A nanobody against a SmpA/OmlA domain lipoprotein

The surface this nanobody covers is a stretch of beta strands and adjoining loops on a SmpA/OmlA domain-containing lipoprotein from Gammaproteobacteria. It mixes aromatic and aliphatic side chains with charges of both signs. Every structure and outcome described here comes from a predictive model, and none has been measured.

Target sequence: MRLEQRITDLENRVTALERLLEETNAKDRWKDPILWRRIKREMSSDDIQKLLGKPARIEQQIFTSWYYHPSSKLHSYVWFDEGKVLGWEVPD

Starting nanobody: QVQLVESGGGLVQPGGSLRLSCAASGFTLEDFYNYWVRQAPGKGPEWLSHMNSDDGTTKYTDSVKGRFTISRDNAKNTLYLQMNSLKPDDTAVYYCVAGNPYNPHEIYWGQGTQVTVSS

Modelled complex:
Amino acid sequence: MRLEQRITDLENRVTALERLLEETNAKDRWKDPILWRRIKREMSSDDIQKLLGKPARIEQQIFTSWYYHPSSKLHSYVWFDEGKVLGWEVPD
Amino acid sequence: QVQLVESGGGLVQPGGSLRLSCAASGFTLEDFYNYWVRQAPGKGPEWLSHMNSDDGTTKYTDSVKGRFTISRDNAKNTLYLQMNSLKPDDTAVYYCVAGNPYNPHEIYWGQGTQVTVSS
Repeated sequence: MRLEQRITDLENRVTALERLLEETNAKDRWKDPILWRRIKREMSSDDIQKLLGKPARIEQQIFTSWYYHPSSKLHSYVWFDEGKVLGWEVPD
Repeated sequence: QVQLVESGGGLVQPGGSLRLSCAASGFTLEDFYNYWVRQAPGKGPEWLSHMNSDDGTTKYTDSVKGRFTISRDNAKNTLYLQMNSLKPDDTAVYYCVAGNPYNPHEIYWGQGTQVTVSS
């Protein structure tokens, strides 16, 4: 195997591992109450997904609410108007 | 007691106009996001227009843009929908809705007012 091929293979493997690590870490971010202190009004929903990860449940009524806790609606959620943060309730 | 009461509905000919009113009591409309929603027979609800509480910015769905105007009189705590160039497809029950931007579980609905557009 040529050296150039081995370098490309290693770079692809590093990239794949970095993506897997990011996905794994994203599932637990919402449990860290320190991250919720970085939320501000008018942040985009993309910003919230990068910060806290993917929500467990989305409810779309008058506002769009992202719930992170698997069962509770009393904490660990963010709500939006047209993709911009209006407010949030931190984890217990 | 919190209440939203719609009025001003009725029968109107195509091309006509109506003004709907929504009188609120027990809370201040200006502090809430205010919405007009309609439901035609056999269809799901259609969110027509809203006015946010932050700066009073208004938005409209495409089907009513240019024909309908949302407004509010804060002194009377009353929301309005001016409906011009009415069409038979505008026939529906029209609802006023208010949502608290600081508590997404606090949502109030009126009982609705019927609008019928027919020759």

The target's strands contribute S65, Y67, Y77, W79, D81 and L86, and its loops add R41, I62, F63, K73 and E82. Residues are numbered sequentially along each chain, without an antibody scheme. All substitutions are in the binder, and each variant is built from and compared with the working design, the best so far.

The first variant combines Y to F at position 35, in CDR1, with I to V at position 107, in CDR3, and is predicted to stabilize the complex. Both positions rest against target I62 before and after. Shedding a hydroxyl and a methyl group may improve the fit around this nonpolar side chain, though neither substitution can be credited alone. Both enter the working design.

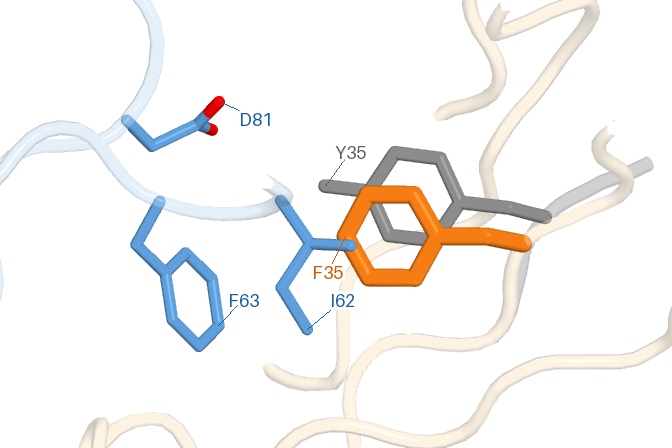
Y to F at position 35, with the old side chain in gray, the new one in orange, and target I62, F63 and D81 in blue. Dashes in these pictures mark polar contacts in a single prediction; the description keeps to bonds found in a majority of the models.

With D to A at position 54, in CDR2, and G to L at position 99, in CDR3, the nanobody is far less likely to bind, by the model. Binder D54 had formed a salt bridge with target R41, and G99 had grazed target F63. The variant cannot be placed reliably, so lost charge pairing and added bulk both remain possible causes. It is set aside.

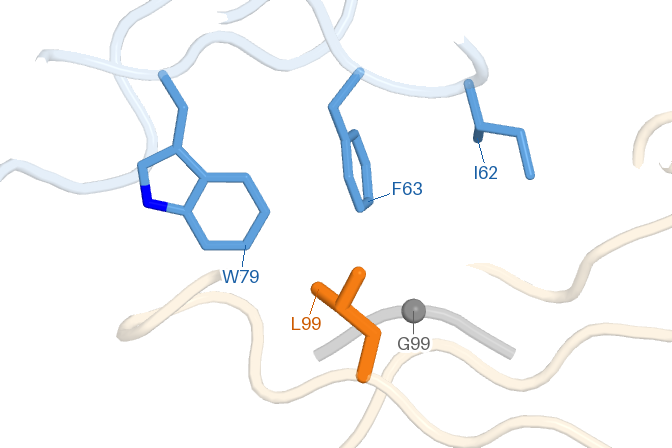
G to L at position 99, beside target I62, F63 and W79.

P to L at position 101 and Y to L at position 102, both in CDR3, are predicted to destabilize the complex greatly. In the working design, the P101 backbone hydrogen bonds to target W79, while Y102 lies along target R41 and hydrogen bonds to it. No dependable arrangement emerges for the leucines, perhaps because the loop changes shape, and neither is kept.

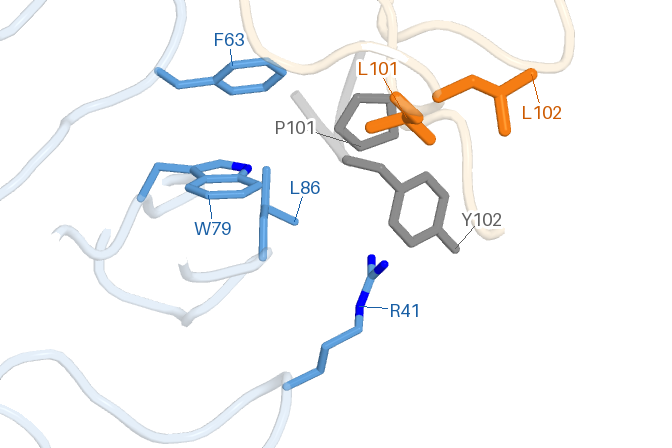
P to L at position 101 and Y to L at position 102, overlaid on the earlier pose with target R41, F63, W79 and L86.

Pairing G to F at position 99 with Y to W at position 102 makes binding far less likely, by the model. Larger residues replace the glycine near target F63 and the tyrosine on target R41. Crowding is plausible, but the binder's placement is too uncertain to show it, and the working design stands.

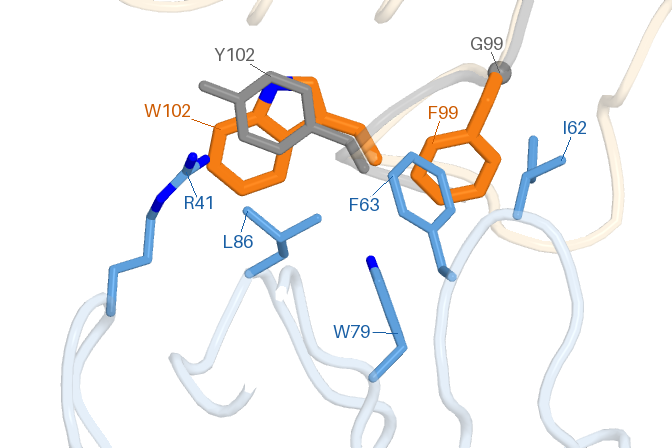
G to F at position 99 and Y to W at position 102, overlaid on the earlier pose near target R41, I62, F63 and W79.

H to K at position 50, in CDR2, is predicted to stabilize the complex. The histidine only just reaches target D81 and E82, whereas the lysine forms salt bridges with both. Its longer reach and dependable positive charge probably suit this acidic pair, enough to outweigh a lost contact between binder V97 and target I62. K50 is carried forward.

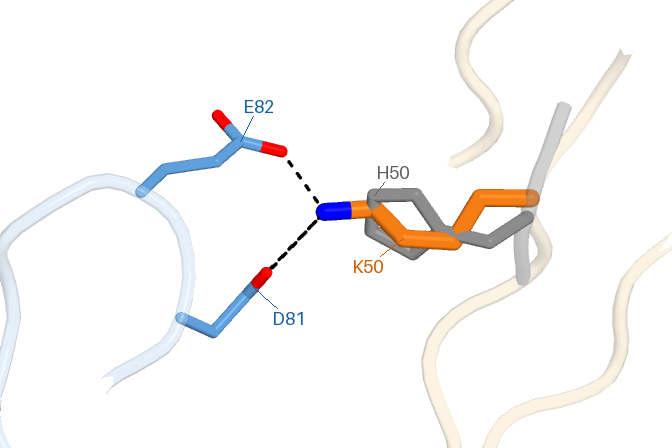
H to K at position 50, with target D81 and E82.

A variant with F to L at position 35 and D to F at position 54 is more likely to bind, by the model. L35 keeps the contact with target I62. F54 gives up the salt bridge to target R41 and only brushes that residue and L86. Binder Y33 also loses its contact with target L86, and binder Y102 its hydrogen bond to R41. These contacts do not explain the gain, although D54 starts out near target E42, so removing its charge might ease a repulsion. Both substitutions join the working design.

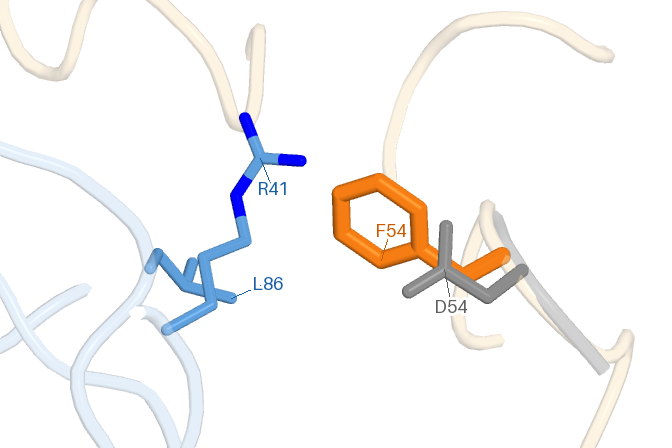
D to F at position 54, with target R41 and L86.

G to T at position 99 is predicted to destabilize the complex severely. The glycine makes only glancing contact with target I62 and F63, while the threonine presses against both. More contact need not mean a better fit: the branched side chain may take space the target needs, or disfavor a backbone shape that glycine allows. G99 stays.

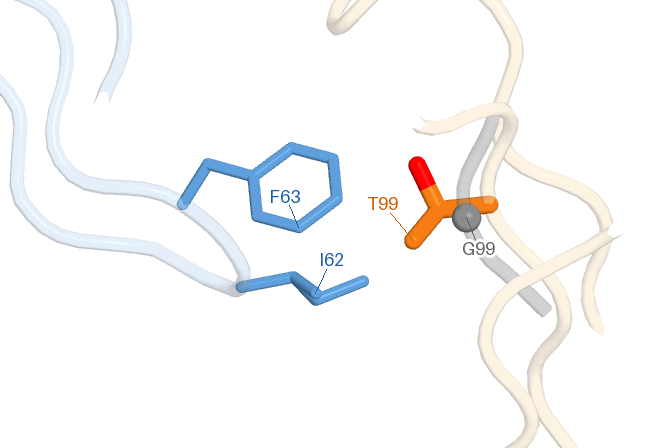
G to T at position 99, with target I62 and F63.

Y to K at position 102 leaves the modelled likelihood of binding about the same. The tyrosine by now only skims target R41 and W79, and the lysine retains a faint contact with W79. There seems to be little here to lose, and the working design keeps Y102.

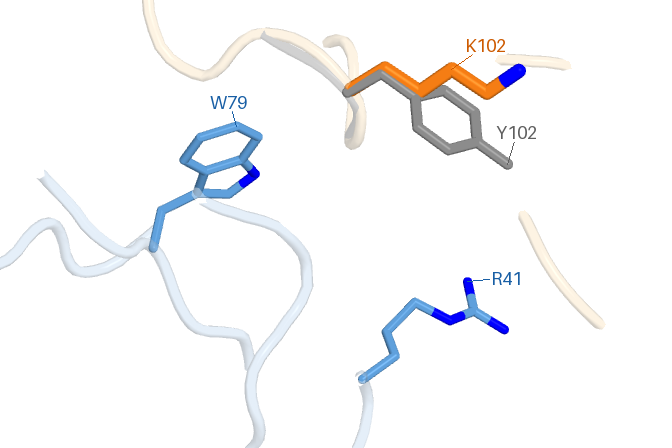
Y to K at position 102, with target R41 and W79.

The reversal K to H at position 50 makes the nanobody less likely to bind, by the model. The salt bridges to target D81 and E82 give way to marginal contacts. Lysine is thus preferred to histidine in two different backgrounds, which supports charge pairing as the reason, and K50 remains.

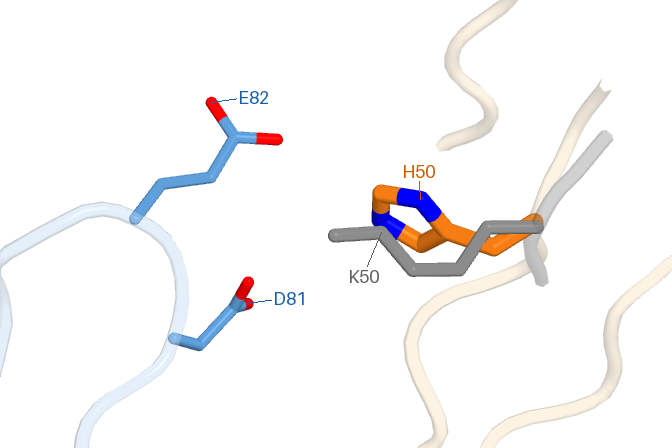
K to H at position 50, with target D81 and E82.

With Y to D at position 102, predicted stability is essentially unchanged. The aspartate replaces light contacts to target R41 and W79 with a salt bridge to R41. That bridge may only repay the cost of taking its charges out of water, and the substitution is not adopted.

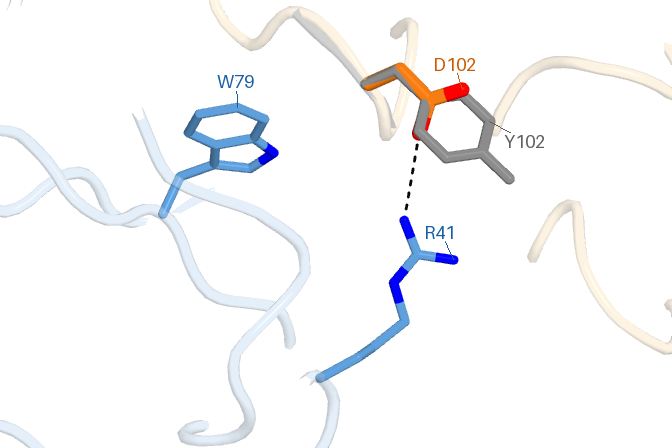
Y to D at position 102, with target R41 and W79.

N to D at position 103, in CDR3, is neutral for predicted binding. Either residue makes scant contact with target W79, and the new charge finds no partner on the target. The working design retains N103.

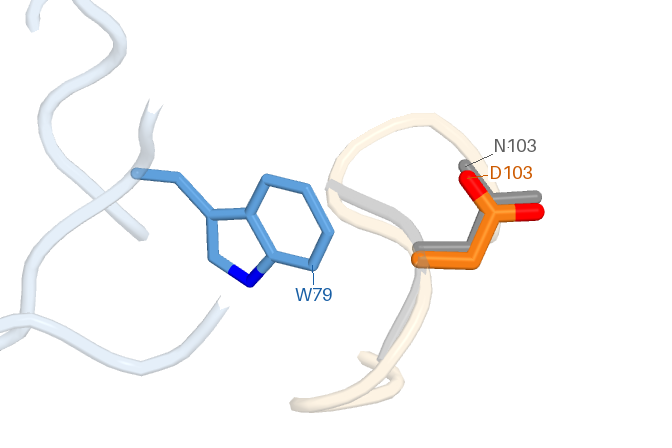
N to D at position 103, with target W79.

Together, K to L at position 50 and P to Q at position 101 are predicted to destabilize the complex strongly. L50 has no lasting contact in place of the salt bridges to target D81 and E82. Q101 preserves the backbone hydrogen bond to target W79 and adds a hydrogen bond to R41, and the binder shifts on the surface. The lost bridges probably contribute, though the missing proline may too. Neither substitution is kept.

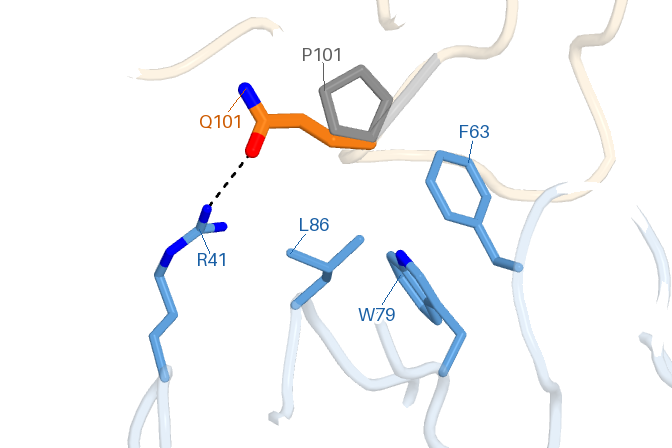
P to Q at position 101, with target R41, F63, W79 and L86.

P to A at position 101 with P to Y at position 104, also in CDR3, leaves binding far less likely, by the model. Binder P101 had hydrogen bonded to target W79, and P104 had nestled against target Y77 and W79. Proline both restrains a loop and sits well on aromatic rings, and either property may be missed. The variant has no trustworthy placement and is dropped.

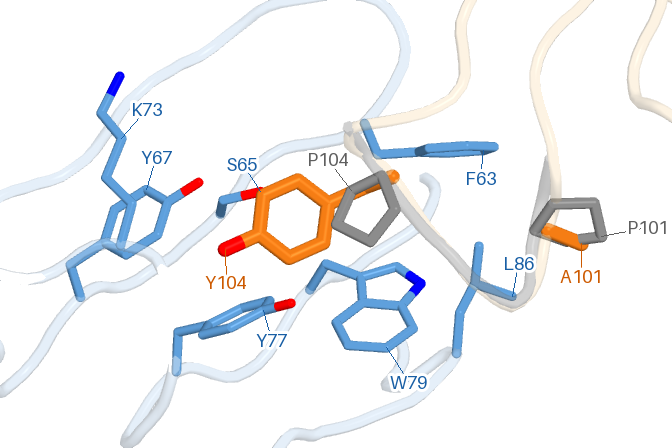
P to A at position 101 and P to Y at position 104, overlaid on the earlier pose near target F63, Y67, Y77 and W79.

G to I at position 99 and P to W at position 101 bring a large predicted destabilization, and the model settles on no clear complex. Isoleucine branches like threonine, so it may meet the same difficulty near target I62 and F63. The effect of tryptophan at the position bonded to target W79 cannot be separated out. The working design is unchanged.

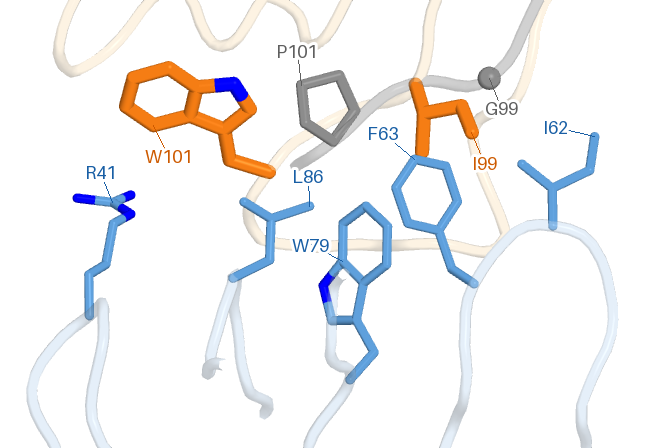
G to I at position 99 and P to W at position 101, with target R41, I62, F63, W79 and L86.

A variant carrying N to V at position 103 and V to W at position 107 is much less likely to bind, by the model. Binder N103 had hardly met target W79, while V107 had fitted against target I62. Tryptophan may be too large for that spot, but without a reliable structure this is conjecture. The variant is discarded.

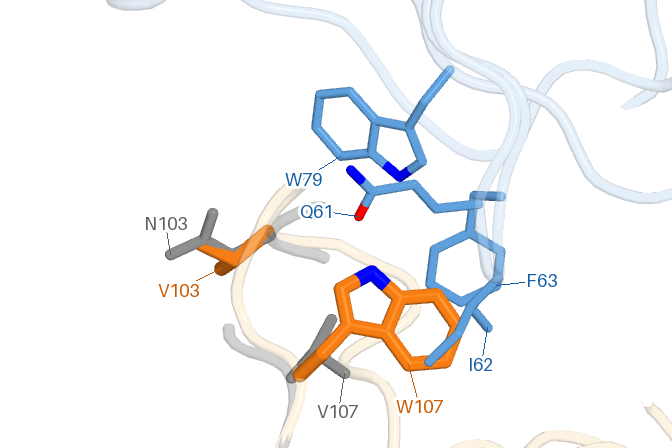
N to V at position 103 and V to W at position 107, overlaid on the earlier pose with target Q61, I62, F63 and W79.

Y to I at position 33, in CDR1, combined with G to A at position 99, is predicted to destabilize the complex greatly. Binder Y33 lies against target F63 and D81 and hydrogen bonds to D81, which an isoleucine side chain cannot do. The alanine may also crowd target I62 and F63. The variant's docking is uncertain, and both original residues stay.

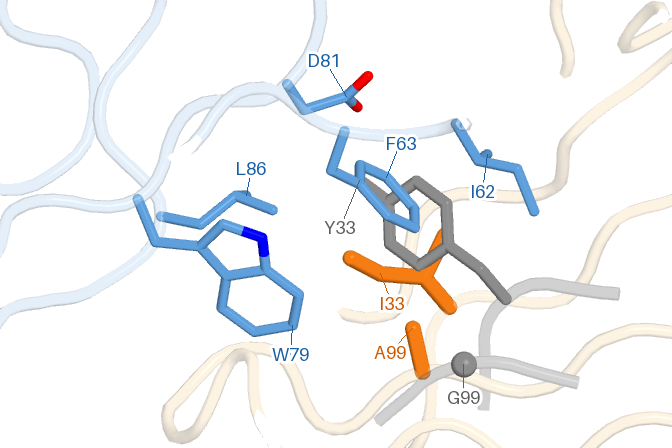
Y to I at position 33 and G to A at position 99, with target I62, F63, W79, D81 and L86.

After K to G at position 50 and G to A at position 99, binding is far less likely, by the model. G50 cannot replace the salt bridges to target D81 and E82, and A99 comes up against target I62 and F63, as threonine does. Either substitution could be costly, and neither is carried forward.

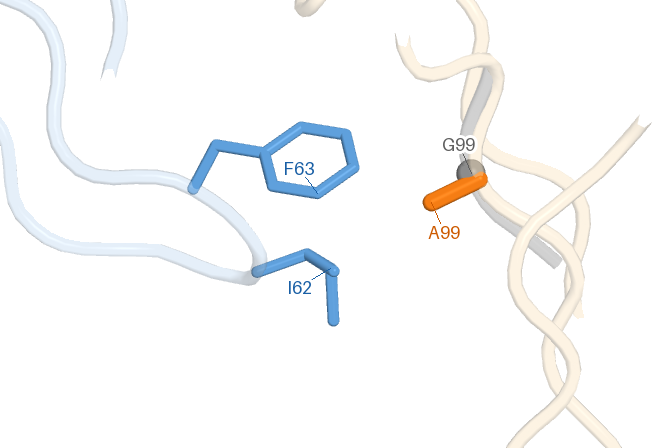
G to A at position 99, with target I62 and F63.

P to F at position 104 and H to L at position 105, neighbors in CDR3, sharply destabilize the predicted complex. Binder P104 and H105 both lean on target Y77, with P104 also meeting W79 and H105 hydrogen bonding to target Y67. The replacements yield no credible arrangement, suggesting that hydrophobicity alone does not satisfy this aromatic patch. The working design stands.

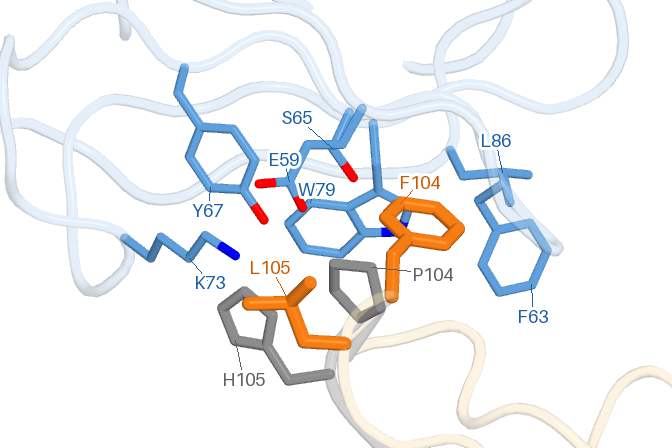
P to F at position 104 and H to L at position 105, overlaid on the earlier pose near target F63, S65, Y67 and W79.

K to H at position 59, in CDR2, with P to H at position 101 makes binding less likely, by the model. Binder K59 lies against target E82 and forms a salt bridge with it, while H59 scarcely reaches it. H101 keeps the backbone hydrogen bond to target W79. The lost bridge is a plausible cause, though it is not isolated from the loss of proline, and the variant is not kept.

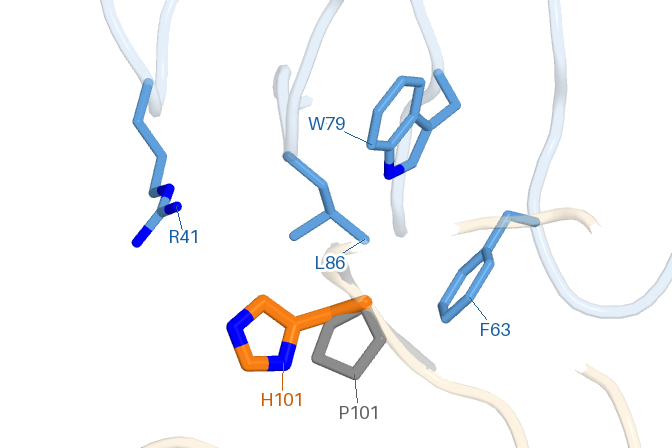
P to H at position 101, with target R41, F63, W79 and L86.

The best design overall carries Y to L at position 35, H to K at position 50, D to F at position 54 and I to V at position 107. By the model it is far more likely to bind than the starting nanobody, and its interface is predicted with confidence.

Final nanobody: QVQLVESGGGLVQPGGSLRLSCAASGFTLEDFYNLWVRQAPGKGPEWLSKMNSFDGTTKYTDSVKGRFTISRDNAKNTLYLQMNSLKPDDTAVYYCVAGNPYNPHEVYWGQGTQVTVSS

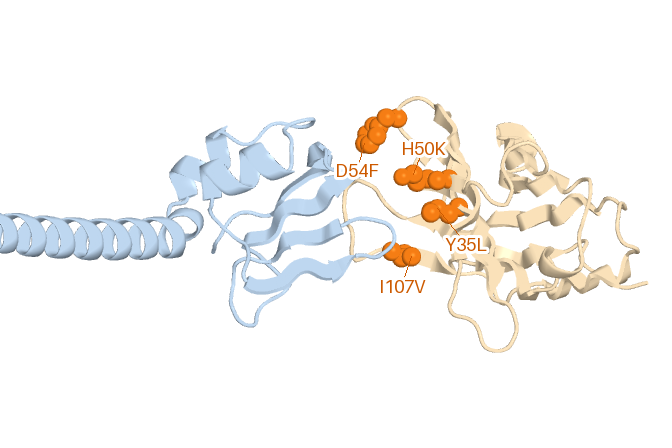
The whole final complex, with the target in pale blue, the binder in pale orange and the side chains that differ from the start as orange spheres.

The predictions favor a binder that meets target D81 and E82 with long, positive side chains. K50 has the clearest support, joined by K59 at E82 and by Y33, which hydrogen bonds to D81 and covers target F63. Around target I62 they favor modest aliphatic residues: L35, V107 and V97, whose contact is present again in the final complex. Target Y67, Y77 and W79 are met by the binder's P101 backbone, P104 ring and H105 side chain, although these positions are only ever changed in paired substitutions.

Binder positions 102 and 103 accept the charged residues tried without predicted gain, and the contribution of F54 is unresolved. The predictions argue against removing the lysines or remodelling the CDR3 prolines, and they favor keeping glycine at position 99, since every variant with a side chain there fares far worse.